# Side-chain replacements in a nanobody against an anti-sigma factor antagonist

The target was an anti-sigma factor antagonist from Actinomycetes.

Target sequence: MSTLTVTRRDSATGPVLDVTGSLDYDHASTLRHEVRLLALESGQCLSIDLSGLDFCDSSGISALLAARQHALAAGADIALLAVPANTLRIMSMVGLNRVFTIHPGTA

Starting nanobody, numbered sequentially along the chain: QVQLQESGGGLVQPGSSLRLSCAASGFTFSDYWMHWVRQAPGKGPEWVSIIHDESLFTNYATSVKGRFSISRDNPSKTLYLQMNSLRPEDSAVYYCARAKPFGDAPPNILELIDYRGQGTQVTVSS

All structures and outcomes here were computed predictions, and none was checked by experiment.

## CDR3 and the target surface from Asn86 to Arg98

Trial 1 made T58D/A105N, a pair predicted to bind less tightly than the starting template. In CDR2, Thr58 had made a backbone hydrogen bond to target Arg98, whereas Asp58 held no lasting contact. In CDR3, Ala105 had bonded to target Asn86 through its backbone and rested against Arg89 and Ile90. Asn105 touched Asn86 and hydrogen-bonded to Arg89, but gave up the backbone bond and Ile90. Either replacement could have been responsible.

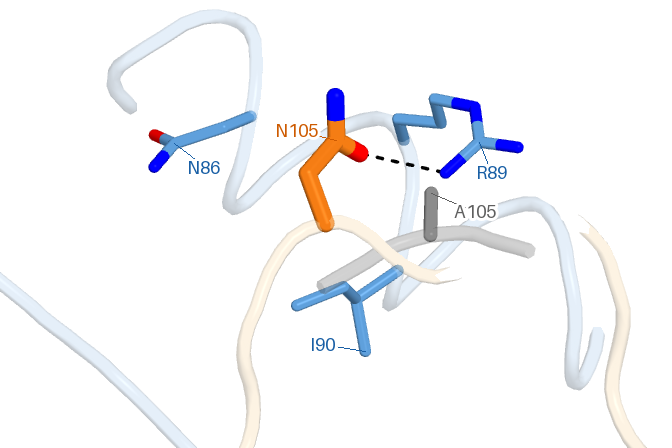
A105N, with the old side chain in gray, the new one in orange, and target Asn86, Arg89 and Ile90 in blue. Here and below, any dashes link polar atoms that lie close in one sampled model; the description keeps to bonds found in a majority of the models.

Here was the deal with A99S/P107D in trial 2: predicted binding improved, and the variant became the template. Both positions lay in CDR3. Neither Ala99 nor Ser99 steadily contacted the target, and Asp107 only grazed target Met93, as Pro107 had. The contacts did not explain the gain or show which replacement supplied it.

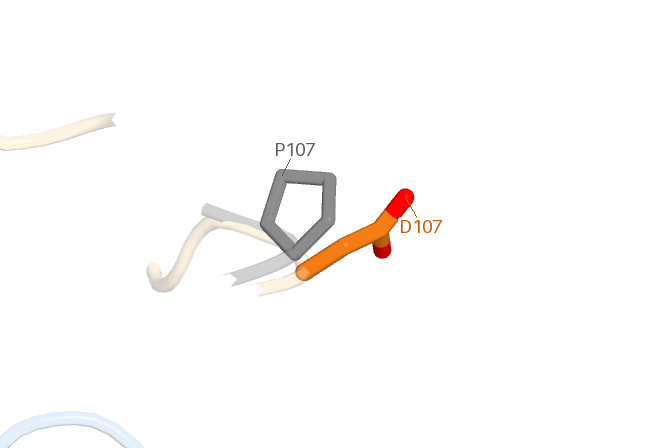
P107D, with no target residue near enough to be drawn.

In trial 3, the consequence of I109L was essentially preserved binding in the model, and the template kept Ile109. Both side chains lay against target Met93 and Val94, suggesting that this hydrophobic patch accepted either branching pattern from CDR3.

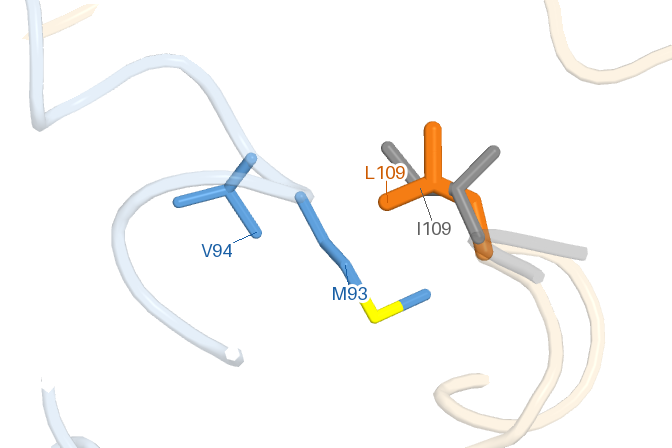
I109L beside target Met93 and Val94.

Trial 4, P106R, came out with compromised predicted affinity. Arg106 kept the proline's contact with target Met93 and added a backbone hydrogen bond to Arg89. However, binder Ala105 lost its hold on target Asn86 and Ile90, and binder Ile109 left Met93. The rigid proline may have shaped CDR3 for those neighbors, and it stayed in the template.

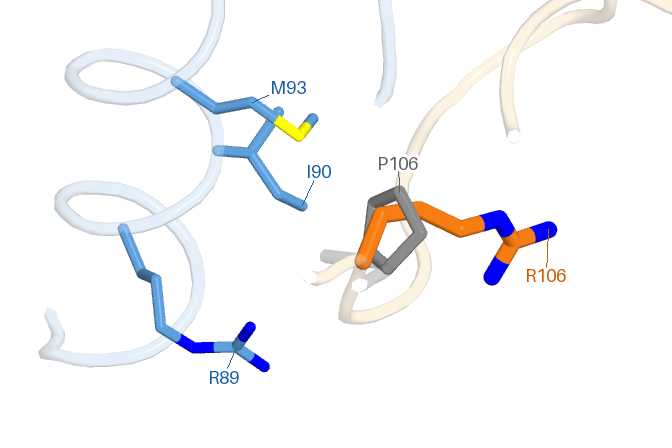
P106R with target Arg89, Ile90 and Met93.

## Where CDR1, CDR2 and CDR3 met the target helices

As for W33K/A105H in trial 5, predicted binding suffered badly, and the pair was dropped. Trp33 in CDR1 had covered target Ile61 and Leu65, while binder Ala105 had sat against target Asn86, Arg89 and Ile90. The variant could not be placed reliably on the target, so there were no new contacts to read. A charge on a hydrophobic patch and extra bulk at position 105 were both plausible causes.

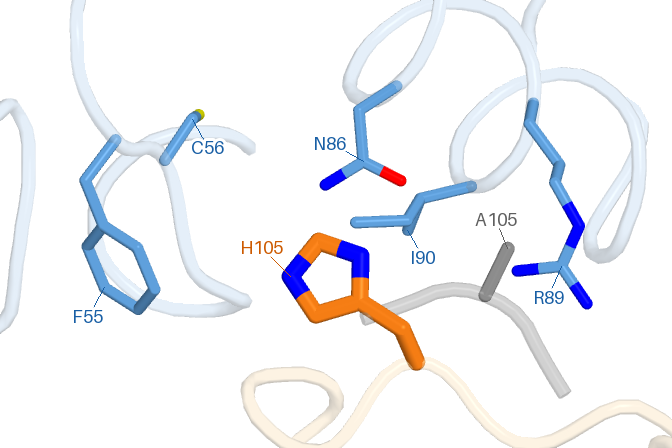
A105H with target Phe55, Cys56, Asn86, Arg89 and Ile90.

Taken together, N59Y/A105F in trial 6 was expected to bind far less tightly than the template and was also dropped. In CDR2, Tyr59 exchanged the asparagine's hydrogen bond to the target's Val94 backbone for packing against Val94, Gly95 and Arg98. Phe105 spread over target Ala85, Asn86, Arg89 and Ile90, but the backbone bonds from binder positions 103 and 105 to Asn86 disappeared. The added packing apparently could not repay the lost hydrogen bonds.

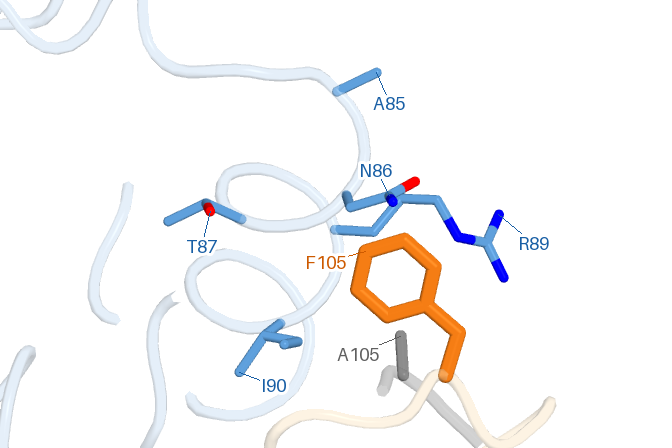
A105F with target Ala85, Asn86, Thr87, Arg89 and Ile90.

The story with N108V in trial 7 was that modelled binding stayed about the same, so the template stood. Asparagine and valine alike only brushed target Met93, which probably left a more hydrophobic side chain little to gain at this CDR3 position.

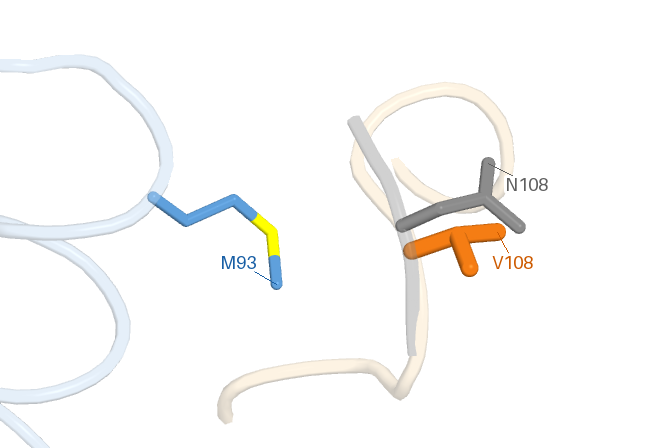
N108V near target Met93.

Trial 8 made A105W, and the predicted consequence was greatly weakened binding. Of the alanine's target partners, Trp105 kept only Ile90. Nearby in CDR3, Gly103 lost its backbone bond to target Asn86, and Phe102 lost its own to target Ser58. This single replacement suggested that a large ring displaced the surrounding loop. Ala105 was retained.

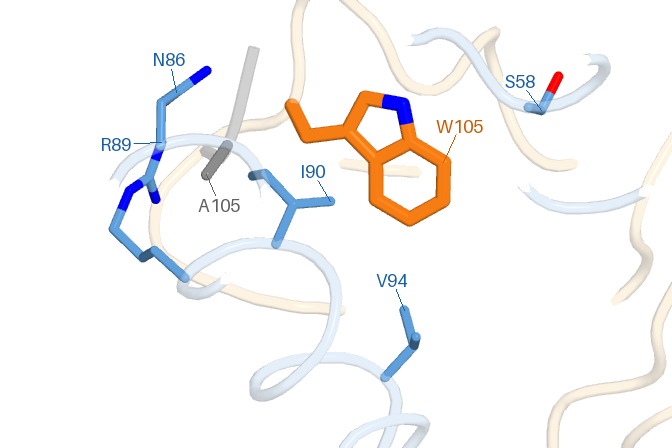
A105W with target Ser58, Asn86, Arg89, Ile90 and Val94.

For D104Q/N108Q in trial 9, computed affinity was roughly unaltered, and neither replacement was kept. Before and after, binder position 104 only skimmed target Asn86 and Ile90, and position 108 only skimmed Met93. Both side chains appeared peripheral to the interface.

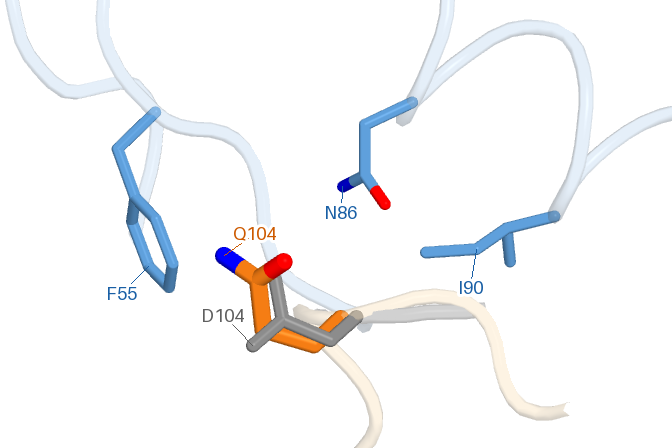
D104Q with target Phe55, Asn86 and Ile90.

When it came to N59M in trial 10, predicted binding suffered heavily, so Asn59 stayed. Met59 still touched target Val94, but could not reproduce the amide's hydrogen bond to its backbone. Binder Ile50 also lost contact with Val94. The likely lesson was that a backbone polar group needed a partner even on a hydrophobic residue.

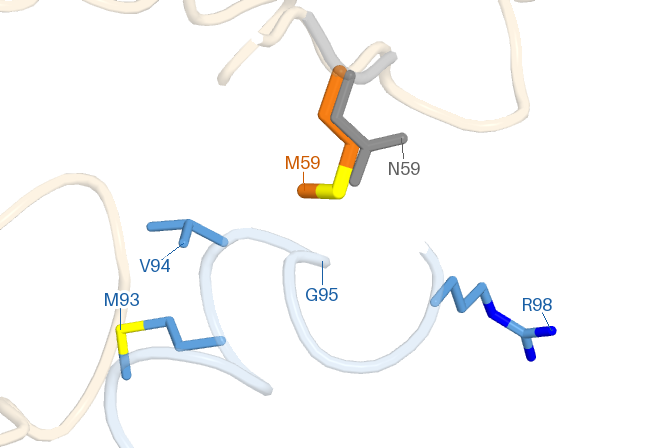
N59M with target Met93, Val94, Gly95 and Arg98.

Taken alone, A105V in trial 11 was predicted to bind less tightly than the template and was set aside. Val105 still leaned on target Arg89, but lost Ile90 and the backbone bond to Asn86. The penalty was smaller than for tryptophan, consistent with a snug site where even a modest branched side chain was too much.

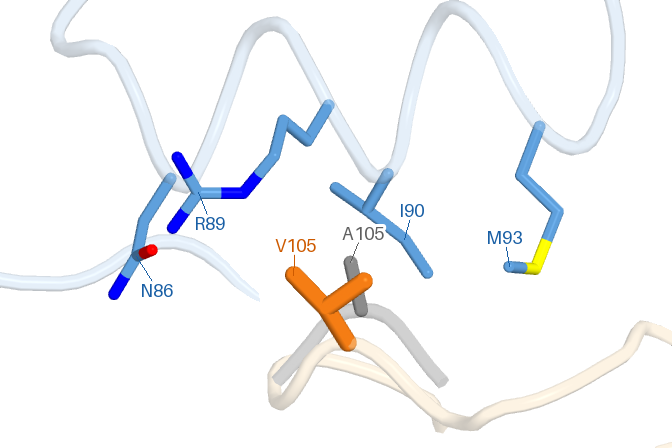
A105V with target Asn86, Arg89, Ile90 and Met93.

Here was how I50A/N59Y went in trial 12: modelled binding was far worse, and the template did not change. Both CDR2 residues had engaged target Val94, Ile50 by packing and Asn59 by hydrogen bonding. No trustworthy binding arrangement emerged for the variant. Losing Asn59 might have been enough, given trial 10, so the cost of I50A remained unknown.

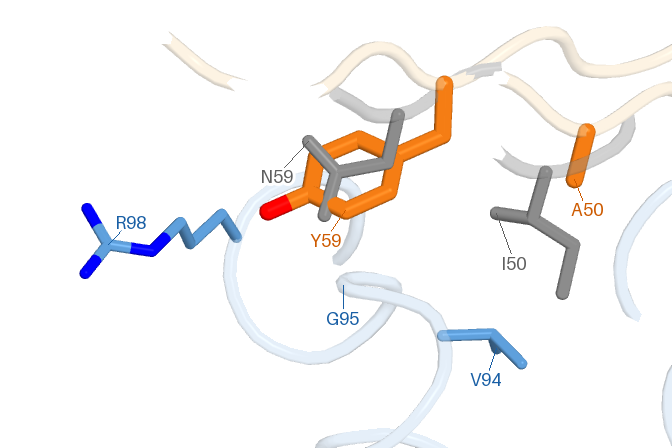
I50A/N59Y with target Val94, Gly95 and Arg98.

## CDR3 near target Asp57, Ser58 and Asn86

In trial 13, F102D resulted in strengthened predicted binding and entered the template. Phe102 had shared a backbone hydrogen bond with target Ser58 and nestled against Ser58, Ile61 and Ile90. Asp102 made only glancing contact with target Phe55 and Asp57. Elsewhere, binder Trp33 traded target Leu65 for Ser58 and Val94, binder Asn59 added packing against Val94, and binder Phe57 lost target Gly95 and Val99. The interface may have settled differently, but the contacts gave no clear reason why a charge should beat a well-packed ring.

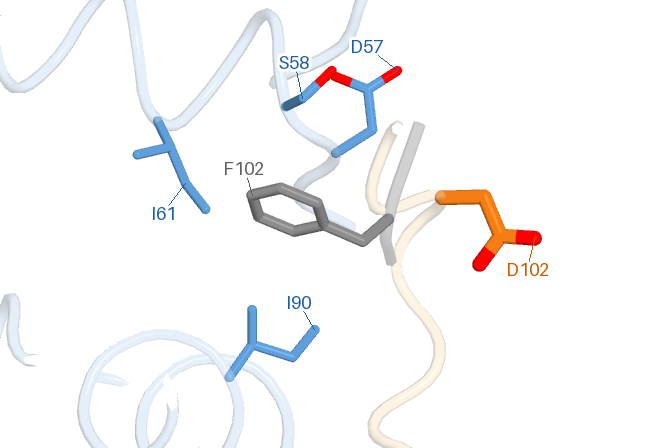
F102D with target Asp57, Ser58, Ile61 and Ile90.

Trial 14, D104E, left predicted affinity about where it was and was not carried forward. Asp104 had lightly touched target Asn86 and Ile90, and the longer Glu104 grazed only Asn86. Binder Pro101 exchanged a backbone bond to target Ser58 for contact with Ile90, while binder Asp102 moved against the like-charged target Asp57. These shifts had no evident net effect.

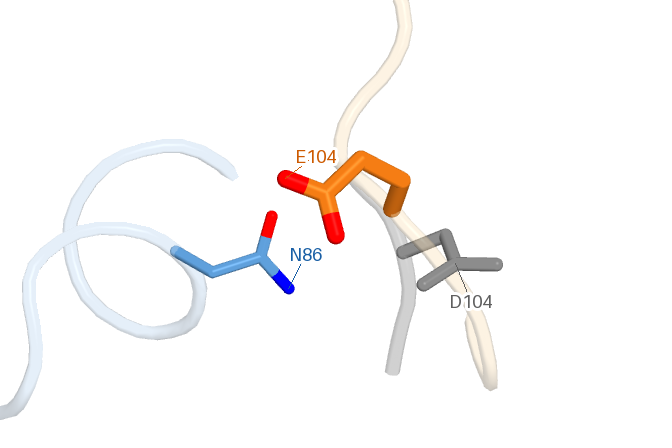
D104E near target Asn86.

## The target face from Ser62 across to Val94

With H52D in trial 15, predicted binding improved, and this CDR2 replacement joined the template. His52 had hydrogen-bonded to target Ser62 and touched Leu65, and Asp52 kept only Leu65. Binder Trp33 picked up a hydrogen bond to Ser62, however, and binder Asp31 gained both a hydrogen bond and packing with target Tyr25. The smaller side chain may have let CDR1 seat better, although binder Trp33 and Asn59 gave up packing against target Val94.

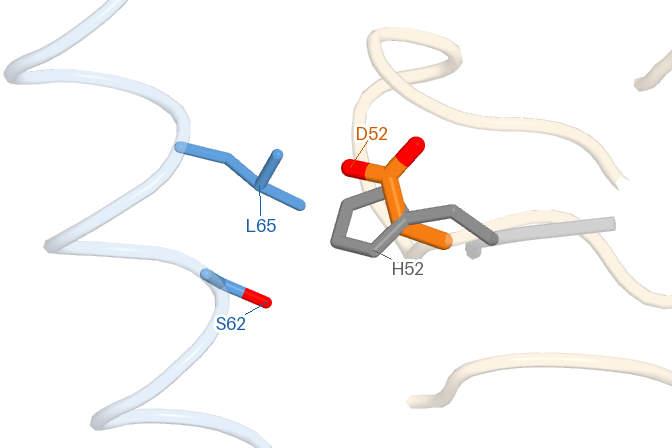
H52D with target Ser62 and Leu65.

On its own, I109D in trial 16 was expected to bind far less tightly than the template and was discarded. Ile109 had covered target Met93 and Val94, while Asp109 hardly reached Met93. A carboxylate is costly to bury against nonpolar side chains. Since leucine had been tolerated here, hydrophobic character seemed to matter more than exact shape.

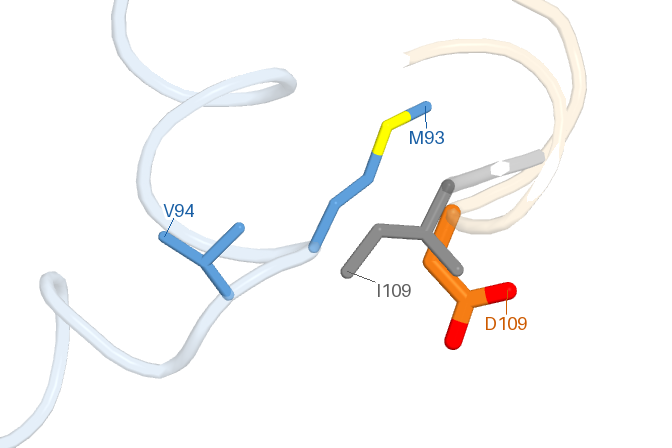
I109D with target Met93 and Val94.

## The whole interface

The best design carried H52D/A99S/F102D/P107D and was predicted to bind far better than the starting nanobody, with a confidently modelled interface.

Final sequence: QVQLQESGGGLVQPGSSLRLSCAASGFTFSDYWMHWVRQAPGKGPEWVSIIDDESLFTNYATSVKGRFSISRDNPSKTLYLQMNSLRPEDSAVYYCARSKPDGDAPDNILELIDYRGQGTQVTVSS

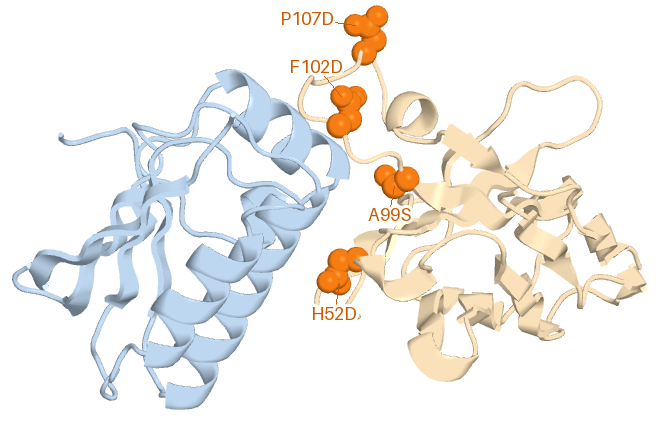
The final complex, with the target in pale blue, the binder in pale orange and the side chains changed from the start as orange spheres.

The predictions favored a hydrophobic center: binder Trp33, Leu56 and Phe57 around target Leu65, and binder Ile50, Pro106, Ile109 and Leu112 over the patch formed by target Met93 and Val94. Polar contacts surrounded it. Binder Asn59 bonded to the target's Val94 backbone, and the backbones of binder Gly103 and Ala105 bonded to target Asn86. Binder Asp31, Asp53 and Glu54, which were never varied, paired with target Tyr25, Ser62 and Arg32, respectively.

Among the binder side chains tried, the predictions preferred a small alanine at 105, proline at 106, a hydrogen-bonding asparagine at 59, and isoleucine or leucine at 109. They also favored aspartate at 52 and 102, and Ser99 with Asp107 as a pair, while 104 and 108 tolerated the replacements made there. They argued against bulk at 105, arginine at 106, a negative charge at 109, and trading the hydrogen bond at 59 for packing.